# Antibody mutations against a bacterial HPt domain-containing protein

An arginine flanked by two prolines marks the N-terminal loop of the target, a bacterial HPt domain-containing protein. This loop and the neighboring helices formed the site for an antibody Fv. All structures and binding outcomes here were computed; none was measured.

Target: MTERPRPIFSLREDDVEFEDHIDHFVIHLGEAVDALQDAEAANDQDLLDDLSTSMATEAAEAGYPDLDKLARRVRRAAQQADKLAIQQSLIELTDLSRRVRLGHRGAA

Starting Fv: VH: QVQLVQSGAEVKKPGSSVKVSCKASGGTFSRFAISWVRQAPGQGLEWMGSIIIKDGTTNYAQKFQGRVTITADESTSTAYMELSSLRSEDTAVYYCARMLGSALSHWGQGTLVTVSS VL: DIQMTQSPSSVSASVGDRVTITCRASQGNIPFPNWYQQKPGKAPKLLIYATDNLQSGVPSRFSGSGSGTDFTLTISSLQPEDFATYYCQQDYTTTTFGQGTKVEIK

Predicted starting complex, target first:
Amino acid sequence: MTERPRPIFSLREDDVEFEDHIDHFVIHLGEAVDALQDAEAANDQDLLDDLSTSMATEAAEAGYPDLDKLARRVRRAAQQADKLAIQQSLIELTDLSRRVRLGHRGAA
Amino acid sequence: QVQLVQSGAEVKKPGSSVKVSCKASGGTFSRFAISWVRQAPGQGLEWMGSIIIKDGTTNYAQKFQGRVTITADESTSTAYMELSSLRSEDTAVYYCARMLGSALSHWGQGTLVTVSS
Amino acid sequence: DIQMTQSPSSVSASVGDRVTITCRASQGNIPFPNWYQQKPGKAPKLLIYATDNLQSGVPSRFSGSGSGTDFTLTISSLQPEDFATYYCQQDYTTTTFGQGTKVEIK
């Protein structure tokens, strides 16, 4: 089975007032994931903690509980200085961010 | 609130096709993804496939590839599932369901399709 | 395809009992299965999404947990209206459901 992961949709898709918020979050999601990866490569555990905390909060607000959970997993691994756990959770987070972009489509 | 209302029950002969409709109200249909799930009498849930409304992308379970076609009409906010070459084992209740997150958050009432000779 | 195996296939319990239903994935690290309740003659209803998030309107006696390959739905104090069949579901590359667990109340 080499099929692509399926898209994930925001829990807030029907909330017109949140449409711009979701768009903004998804548009900047790639940059946020890149920043986490850069912080890991630099072994900057304080920055990993800060960035993962911000992503968890923003993902929850944008209606992506799966991203929220994975960001919190990165944060816990960073707080424990567990490099293998950080690397593994970032791989999963990167994959999940791709699923979020697939579900949103049209994010500029 | 999002609601999904399906077409009525159908009785079909083997070898024919059935097309079930699923009309959405509430929400913004173009942002929906719709899955179709069936349930034979006394059996569990079986996913058939899905469609992302905005771009028409479909994904089908391997078991149904070649027999199922899922479509949508944005002007009527309606999704359709067509299953061809019907057999008696296709007798089931067919559900449409709207995806939010990775979950099937809103379900239609179901459409019984009976295939009998 | 990732297969989801539920156990037990059925359980008979009394009002007030704690009921635990497990779901095991055929591959590890699937993210965040969902749980559904289905009463006879009705469409399934989403109970829990993303492993442990309670859907709006669902009583707090329902909870979810788990990680890796093993996931659990718990009903802390069984009520008569909880007579139903429960399904877990994953949605990684395809969507698959567990085979269902029927909960019967005496």

H: and L: mark the antibody's heavy and light chains, each numbered sequentially, and residues without a prefix belong to the target. Each mutant was made from and compared with the baseline, the best design up to that point.

## 1. H:D55N, L:F32L, L:Y92H

Introduced together, H:D55N, L:F32L and L:Y92H lowered predicted affinity. In CDR-H2, the neutral H:N55 lost the aspartate's salt bridge to R105. The smaller L:L32 in CDR-L1 kept D66 but no longer reached K69 or L70, and L:H92 in CDR-L3 stopped packing against R99. Any of these losses could have contributed.

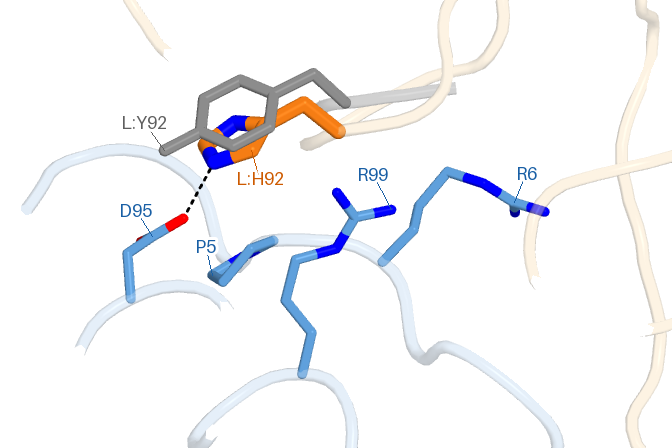
L:Y92H near P5, R6, D95 and R99, with the old side chain in gray, the new one in orange and target residues in blue. In every panel, a dashed line is a polar contact in that particular model; the description keeps to bonds found in a majority of the models.

## 2. H:F32Y, L:A50D

Given H:F32Y and L:A50D, modelled binding dropped. H:F32 in CDR-H1 had only grazed D14, while L:A50 in CDR-L2 had rested against P65. The mutant could not be placed reliably, so repulsion between the new aspartate and nearby D66 was only a possible explanation.

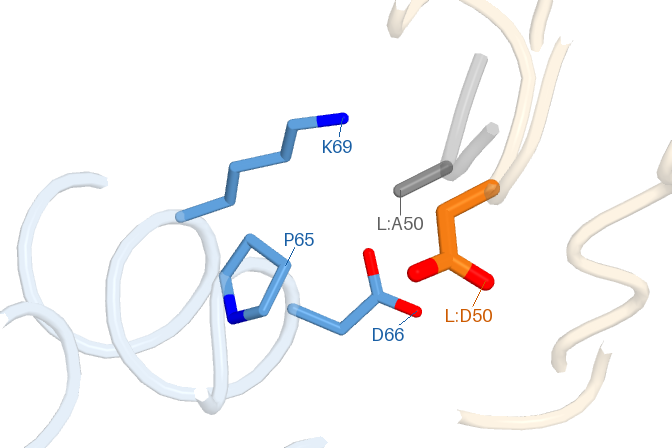
L:A50D near P65, D66 and K69.

## 3. H:R31K, H:D55F

The H:R31K, H:D55F mutant's predicted affinity increased, and it became the baseline. H:K31 in CDR-H1 kept the salt bridge to E19 but not the one to E13. H:F55 traded its predecessor's salt bridge for packing across H104, R105 and G106, and H:K54 gained a hydrogen bond to the H104 backbone. The broad ring plausibly outweighed the lost charge pairs.

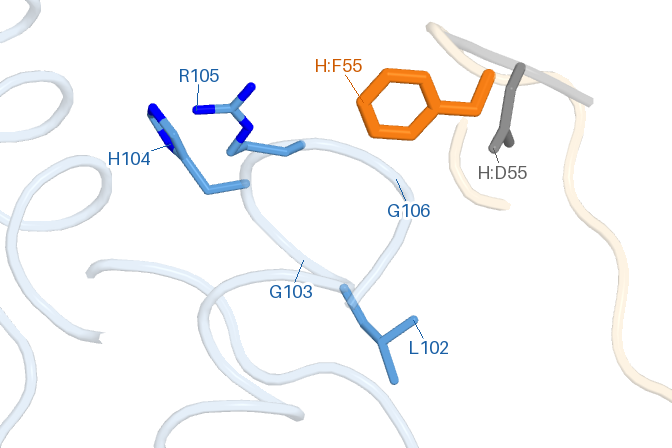
H:D55F near H104, R105 and G106.

## 4. H:K54R, L:I30L

With H:K54R and L:I30L, the Fv was expected to bind more tightly than the baseline, and both were carried forward. H:R54 made the same bond to the H104 backbone as the lysine, neither residue at L:30 touched the target steadily, and L:T95 lost a hydrogen bond to R6. The contacts did not explain the gain.

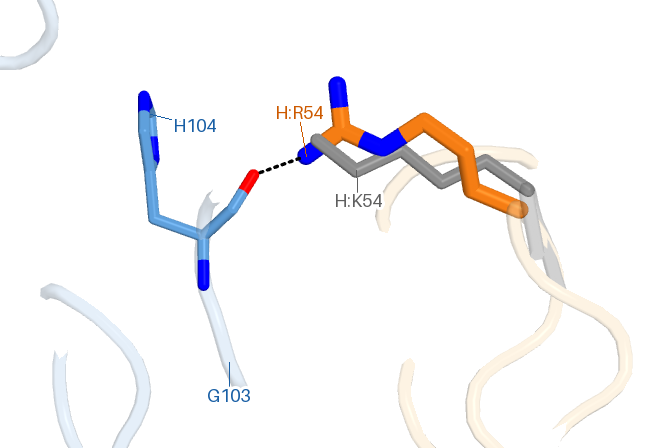
H:K54R near G103 and H104.

## 5. H:S35R, L:T95R

In the computation, H:S35R and L:T95R were predicted to weaken binding greatly. Both original side chains were small and sat at the edge of contact with R6. No dependable complex emerged, but two more arginines there would probably have crowded and repelled the target's own.

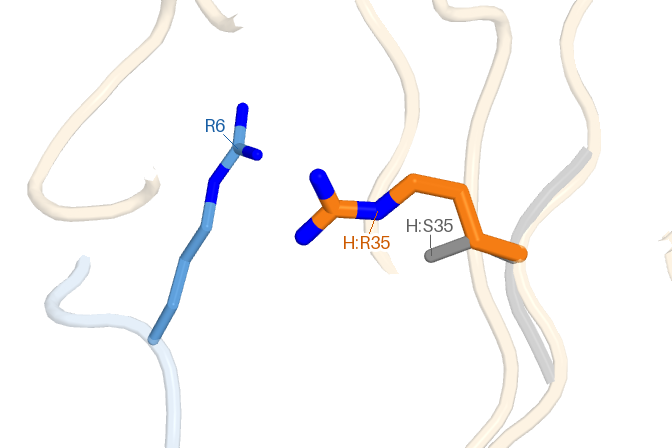
H:S35R near R6.

## 6. H:I52V, H:F55S, L:Y92H

For H:I52V, H:F55S and L:Y92H, the computed verdict was strongly unfavorable. H:V52 in CDR-H2 held F9 but lost P7. H:S55 merely brushed G106, and H:R54 lost its bond to H104. L:H92 kept its backbone bond to R6 and bonded to D95, but gave up packing against P5 and R99. Shrinking three side chains likely removed too much contact surface.

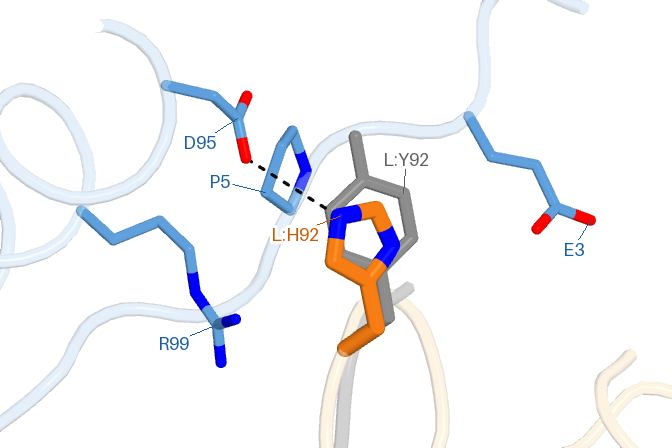
L:Y92H near P5, D95 and R99.

## 7. H:I52R, L:F32M

Introducing H:I52R and L:F32M severely compromised predicted affinity. H:I52 had lain against P7 and F9, and L:F32 against D66. The mutant's placement was uncertain, though a long, charged arginine seemed a poor match for the nonpolar rings of P7 and F9.

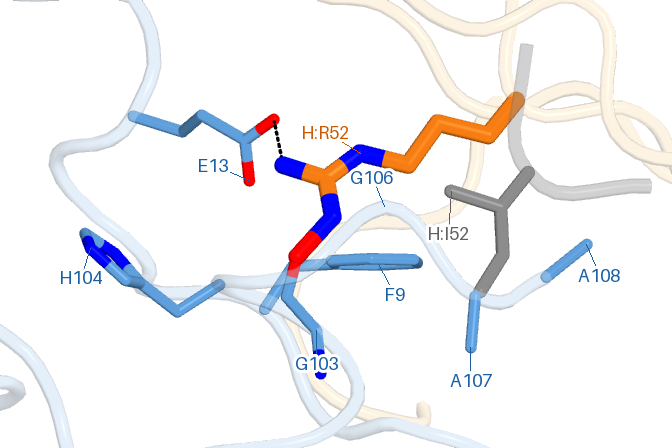
H:I52R near F9, E13 and H104.

## 8. H:I52V, H:M99I, L:P31T

Modelled binding rose with H:I52V, H:M99I and L:P31T, and all three entered the baseline. H:V52 and H:I99, the latter in CDR-H3, kept F9 while losing P7 and R6, respectively. L:T31 made no lasting contact, but its neighbor L:F32 regained L70, and H:N59 formed a hydrogen bond to R6. The gain may have come from these indirect adjustments. Valine at H:52 was evidently tolerable, which pointed to the other two mutations in mutant 6.

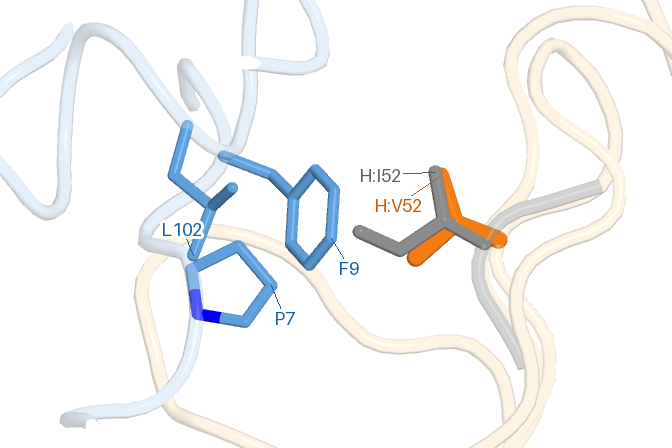
H:I52V near P7, F9 and L102.

## 9. H:T28R, H:F55Q

The H:T28R, H:F55Q mutant's computed affinity decreased. Where the threonine had hardly met the target, H:R28 in CDR-H1 reached V16, the E13 backbone and, through a salt bridge, E19. However, H:Q55 only skimmed L102 and G106, and the bonds from H:R54 to H104 and H:N59 to R6 disappeared. The new contacts apparently could not make up for losing the ring and these bonds.

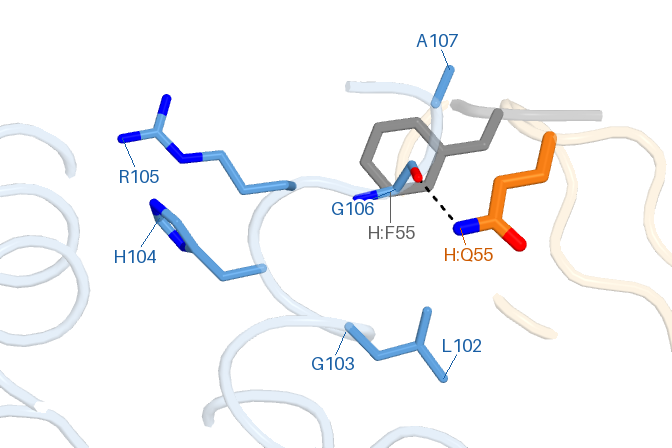
H:F55Q near L102, H104, R105 and G106.

## 10. H:S102T, L:T95I

Taken together, H:S102T and L:T95I were expected to tighten binding, and the mutant replaced the baseline. H:T102 in CDR-H3 turned a glancing contact with I8 into packing, and L:I95 in CDR-L3 did the same at R6. L:D91 gained a salt bridge to R99, while H:W47 and H:S50 lost their hold on R6. Small additions of nonpolar bulk probably filled gaps.

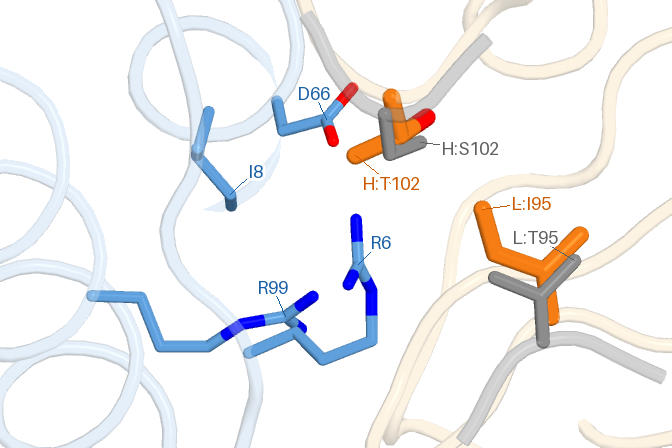
H:S102T and L:T95I near R6, I8, D66 and R99.

## 11. H:N59D, H:L100M

H:N59D with H:L100M was predicted to leave binding about unchanged, so neither was kept. H:D59 in CDR-H2 exchanged a hydrogen bond and packing with R6 for a salt bridge. H:M100 in CDR-H3 stayed on L11 but lost E13. The effects may have been small, or may have cancelled.

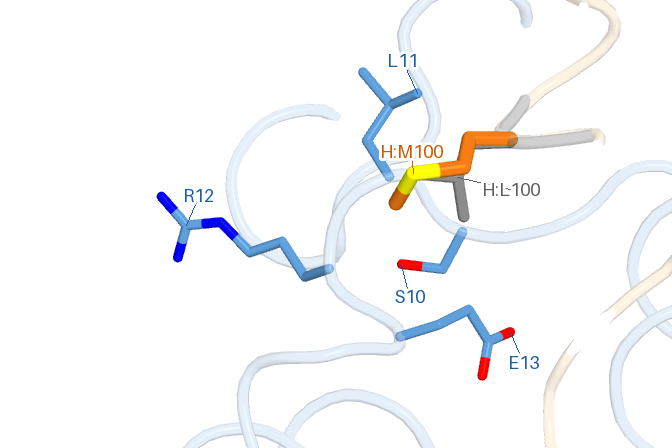
H:L100M near L11 and E13.

## 12. H:R98G, H:I99H

For H:R98G and H:I99H, the predicted result was unfavorable. Glycine removed the salt bridge from CDR-H3 to D14, although H:K31 and H:F32 now touched that residue. H:H99 still lay against F9, and H:L100 lost E13. The missing charge pair was a likely cost, as was a more polar neighbor for F9.

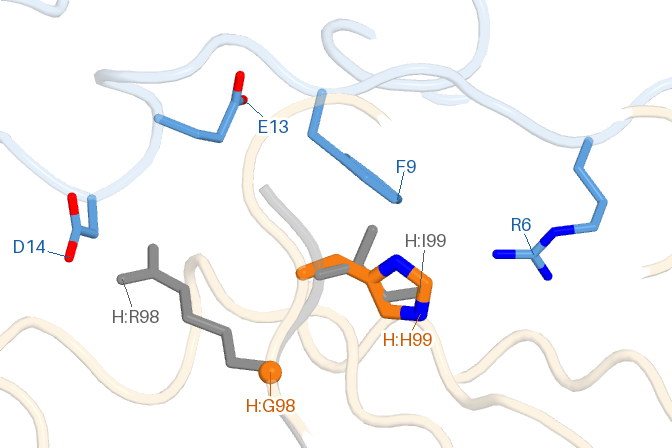
H:R98G and H:I99H near F9, E13 and D14.

## 13. H:S50P, H:L100I

Once introduced, H:S50P and H:L100I reduced modelled affinity. H:P50 in CDR-H2 was as marginal to R6 as the serine, but H:N59 lost both its bond and its packing there. H:I100 kept L11 and lost E13, as methionine had in the neutral mutant 11, so disturbance around R6 seemed the likelier cause.

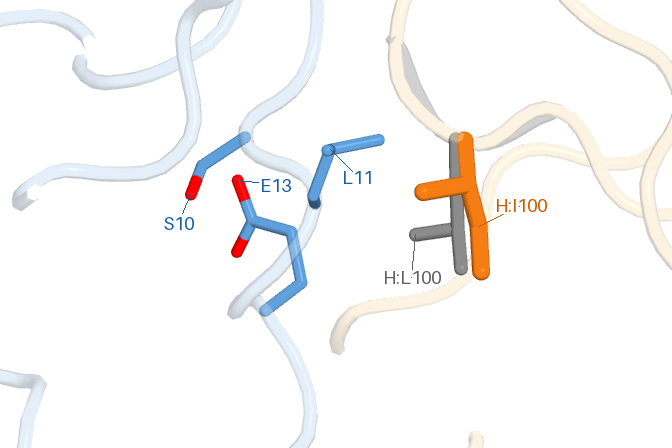
H:L100I near S10, L11 and E13.

## 14. H:R98Y, L:A50D

Given H:R98Y and L:A50D, predicted binding fell sharply. H:Y98 lost the D14 salt bridge and found no stable replacement. L:D50 kept P65 and made a backbone-mediated hydrogen bond with K69, but brought its negative charge close to D66. H:N59 and L:D91 also stopped packing against R6. Both mutations plausibly spoiled the charge match.

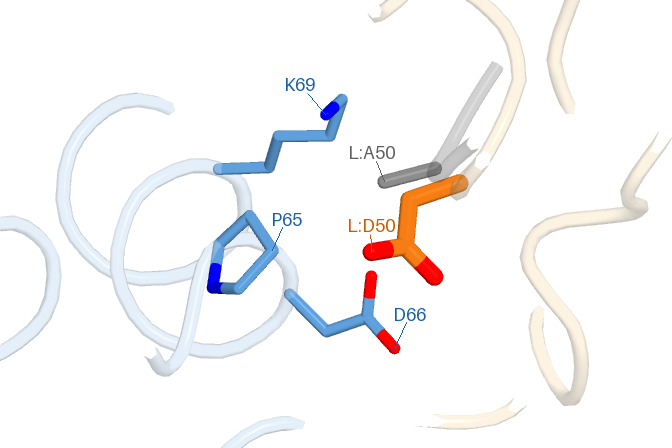
L:A50D near P65, D66 and K69.

## 15. H:I99Y, L:Y92L

The H:I99Y, L:Y92L mutant's predicted affinity declined. H:Y99 kept F9, reached R6 and bonded to the P7 backbone. L:L92 retained the backbone bond to R6, but lost the tyrosine's packing against P5 and its hydrogen bond to D95, which a leucine side chain cannot make. These losses may have outweighed the gains.

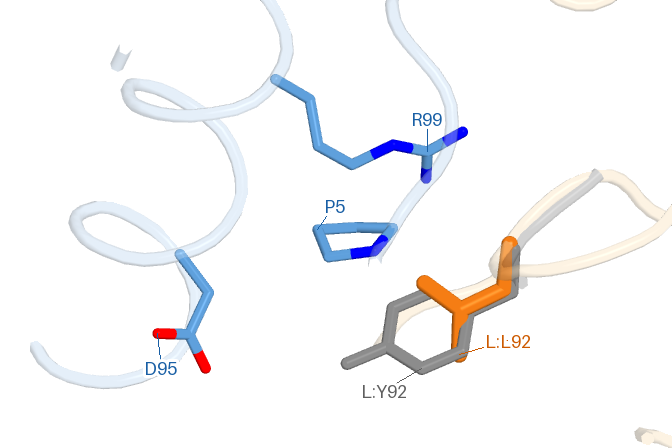
L:Y92L near P5, D95 and R99.

## 16. H:R54L, H:G101E

Together, H:R54L and H:G101E were expected to bind far less tightly than the baseline. H:L54 lost what had become a faint contact with H104. H:E101 in CDR-H3 preserved the glycine's backbone bond to F9 and pushed against I8, Y64, P65 and D66, bonding to the D66 backbone but approaching its negative charge. H:N59 also let go of R6. Crowding and repulsion probably dominated.

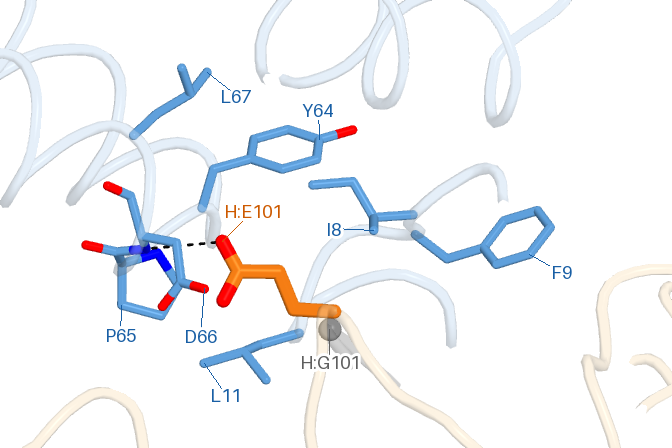
H:G101E near I8, F9, Y64, P65 and D66.

## Final design

Mutant 10 was the best overall, with a confidently modelled interface and far better predicted binding than the starting Fv. It carried H:R31K, H:I52V, H:K54R, H:D55F, H:M99I, H:S102T, L:I30L, L:P31T and L:T95I.

Final Fv: VH: QVQLVQSGAEVKKPGSSVKVSCKASGGTFSKFAISWVRQAPGQGLEWMGSIVIRFGTTNYAQKFQGRVTITADESTSTAYMELSSLRSEDTAVYYCARILGTALSHWGQGTLVTVSS VL: DIQMTQSPSSVSASVGDRVTITCRASQGNLTFPNWYQQKPGKAPKLLIYATDNLQSGVPSRFSGSGSGTDFTLTISSLQPEDFATYYCQQDYTTITFGQGTKVEIK

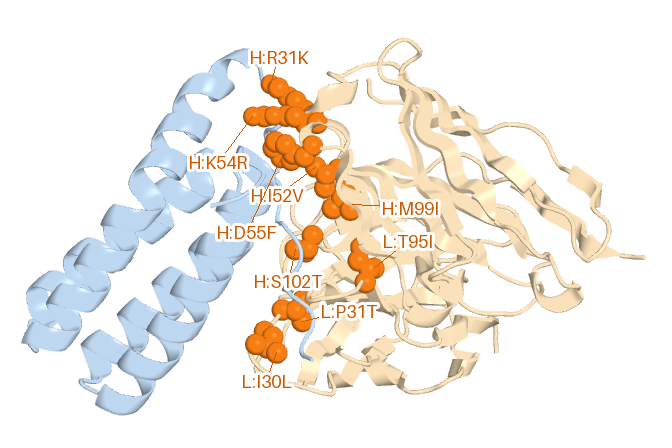
The final complex, with the target in pale blue, the Fv in pale orange and side chains that differ from the start as orange spheres.

## What the target wanted

Mutations always came in groups, so preferences at single positions were inferences. The predictions favored a close fit along the N-terminal loop: an acid at L:91, isoleucine at L:95 and asparagine or possibly aspartate at H:59 around R6, and compact nonpolar side chains at H:33, H:52 and H:99 around F9. H:T102 covered I8, H:L100 covered L11, and H:G101 bonded to the F9 backbone without adding bulk.

They also favored aromatic rings at H:55 against H104 to G106, at L:32 against D66, K69 and L70, and at L:92, where tyrosine served both P5 and D95. Complementary charges completed the interface, with H:K31 on E19, H:R98 on D14, L:D52 on K69 and L:D91 on R99.

The combinations to avoid, by these predictions, put arginines beside R6 or F9, brought acids near D66 from L:50 or H:101, removed H:R98, or replaced the aromatic side chains at H:55, L:32 or L:92.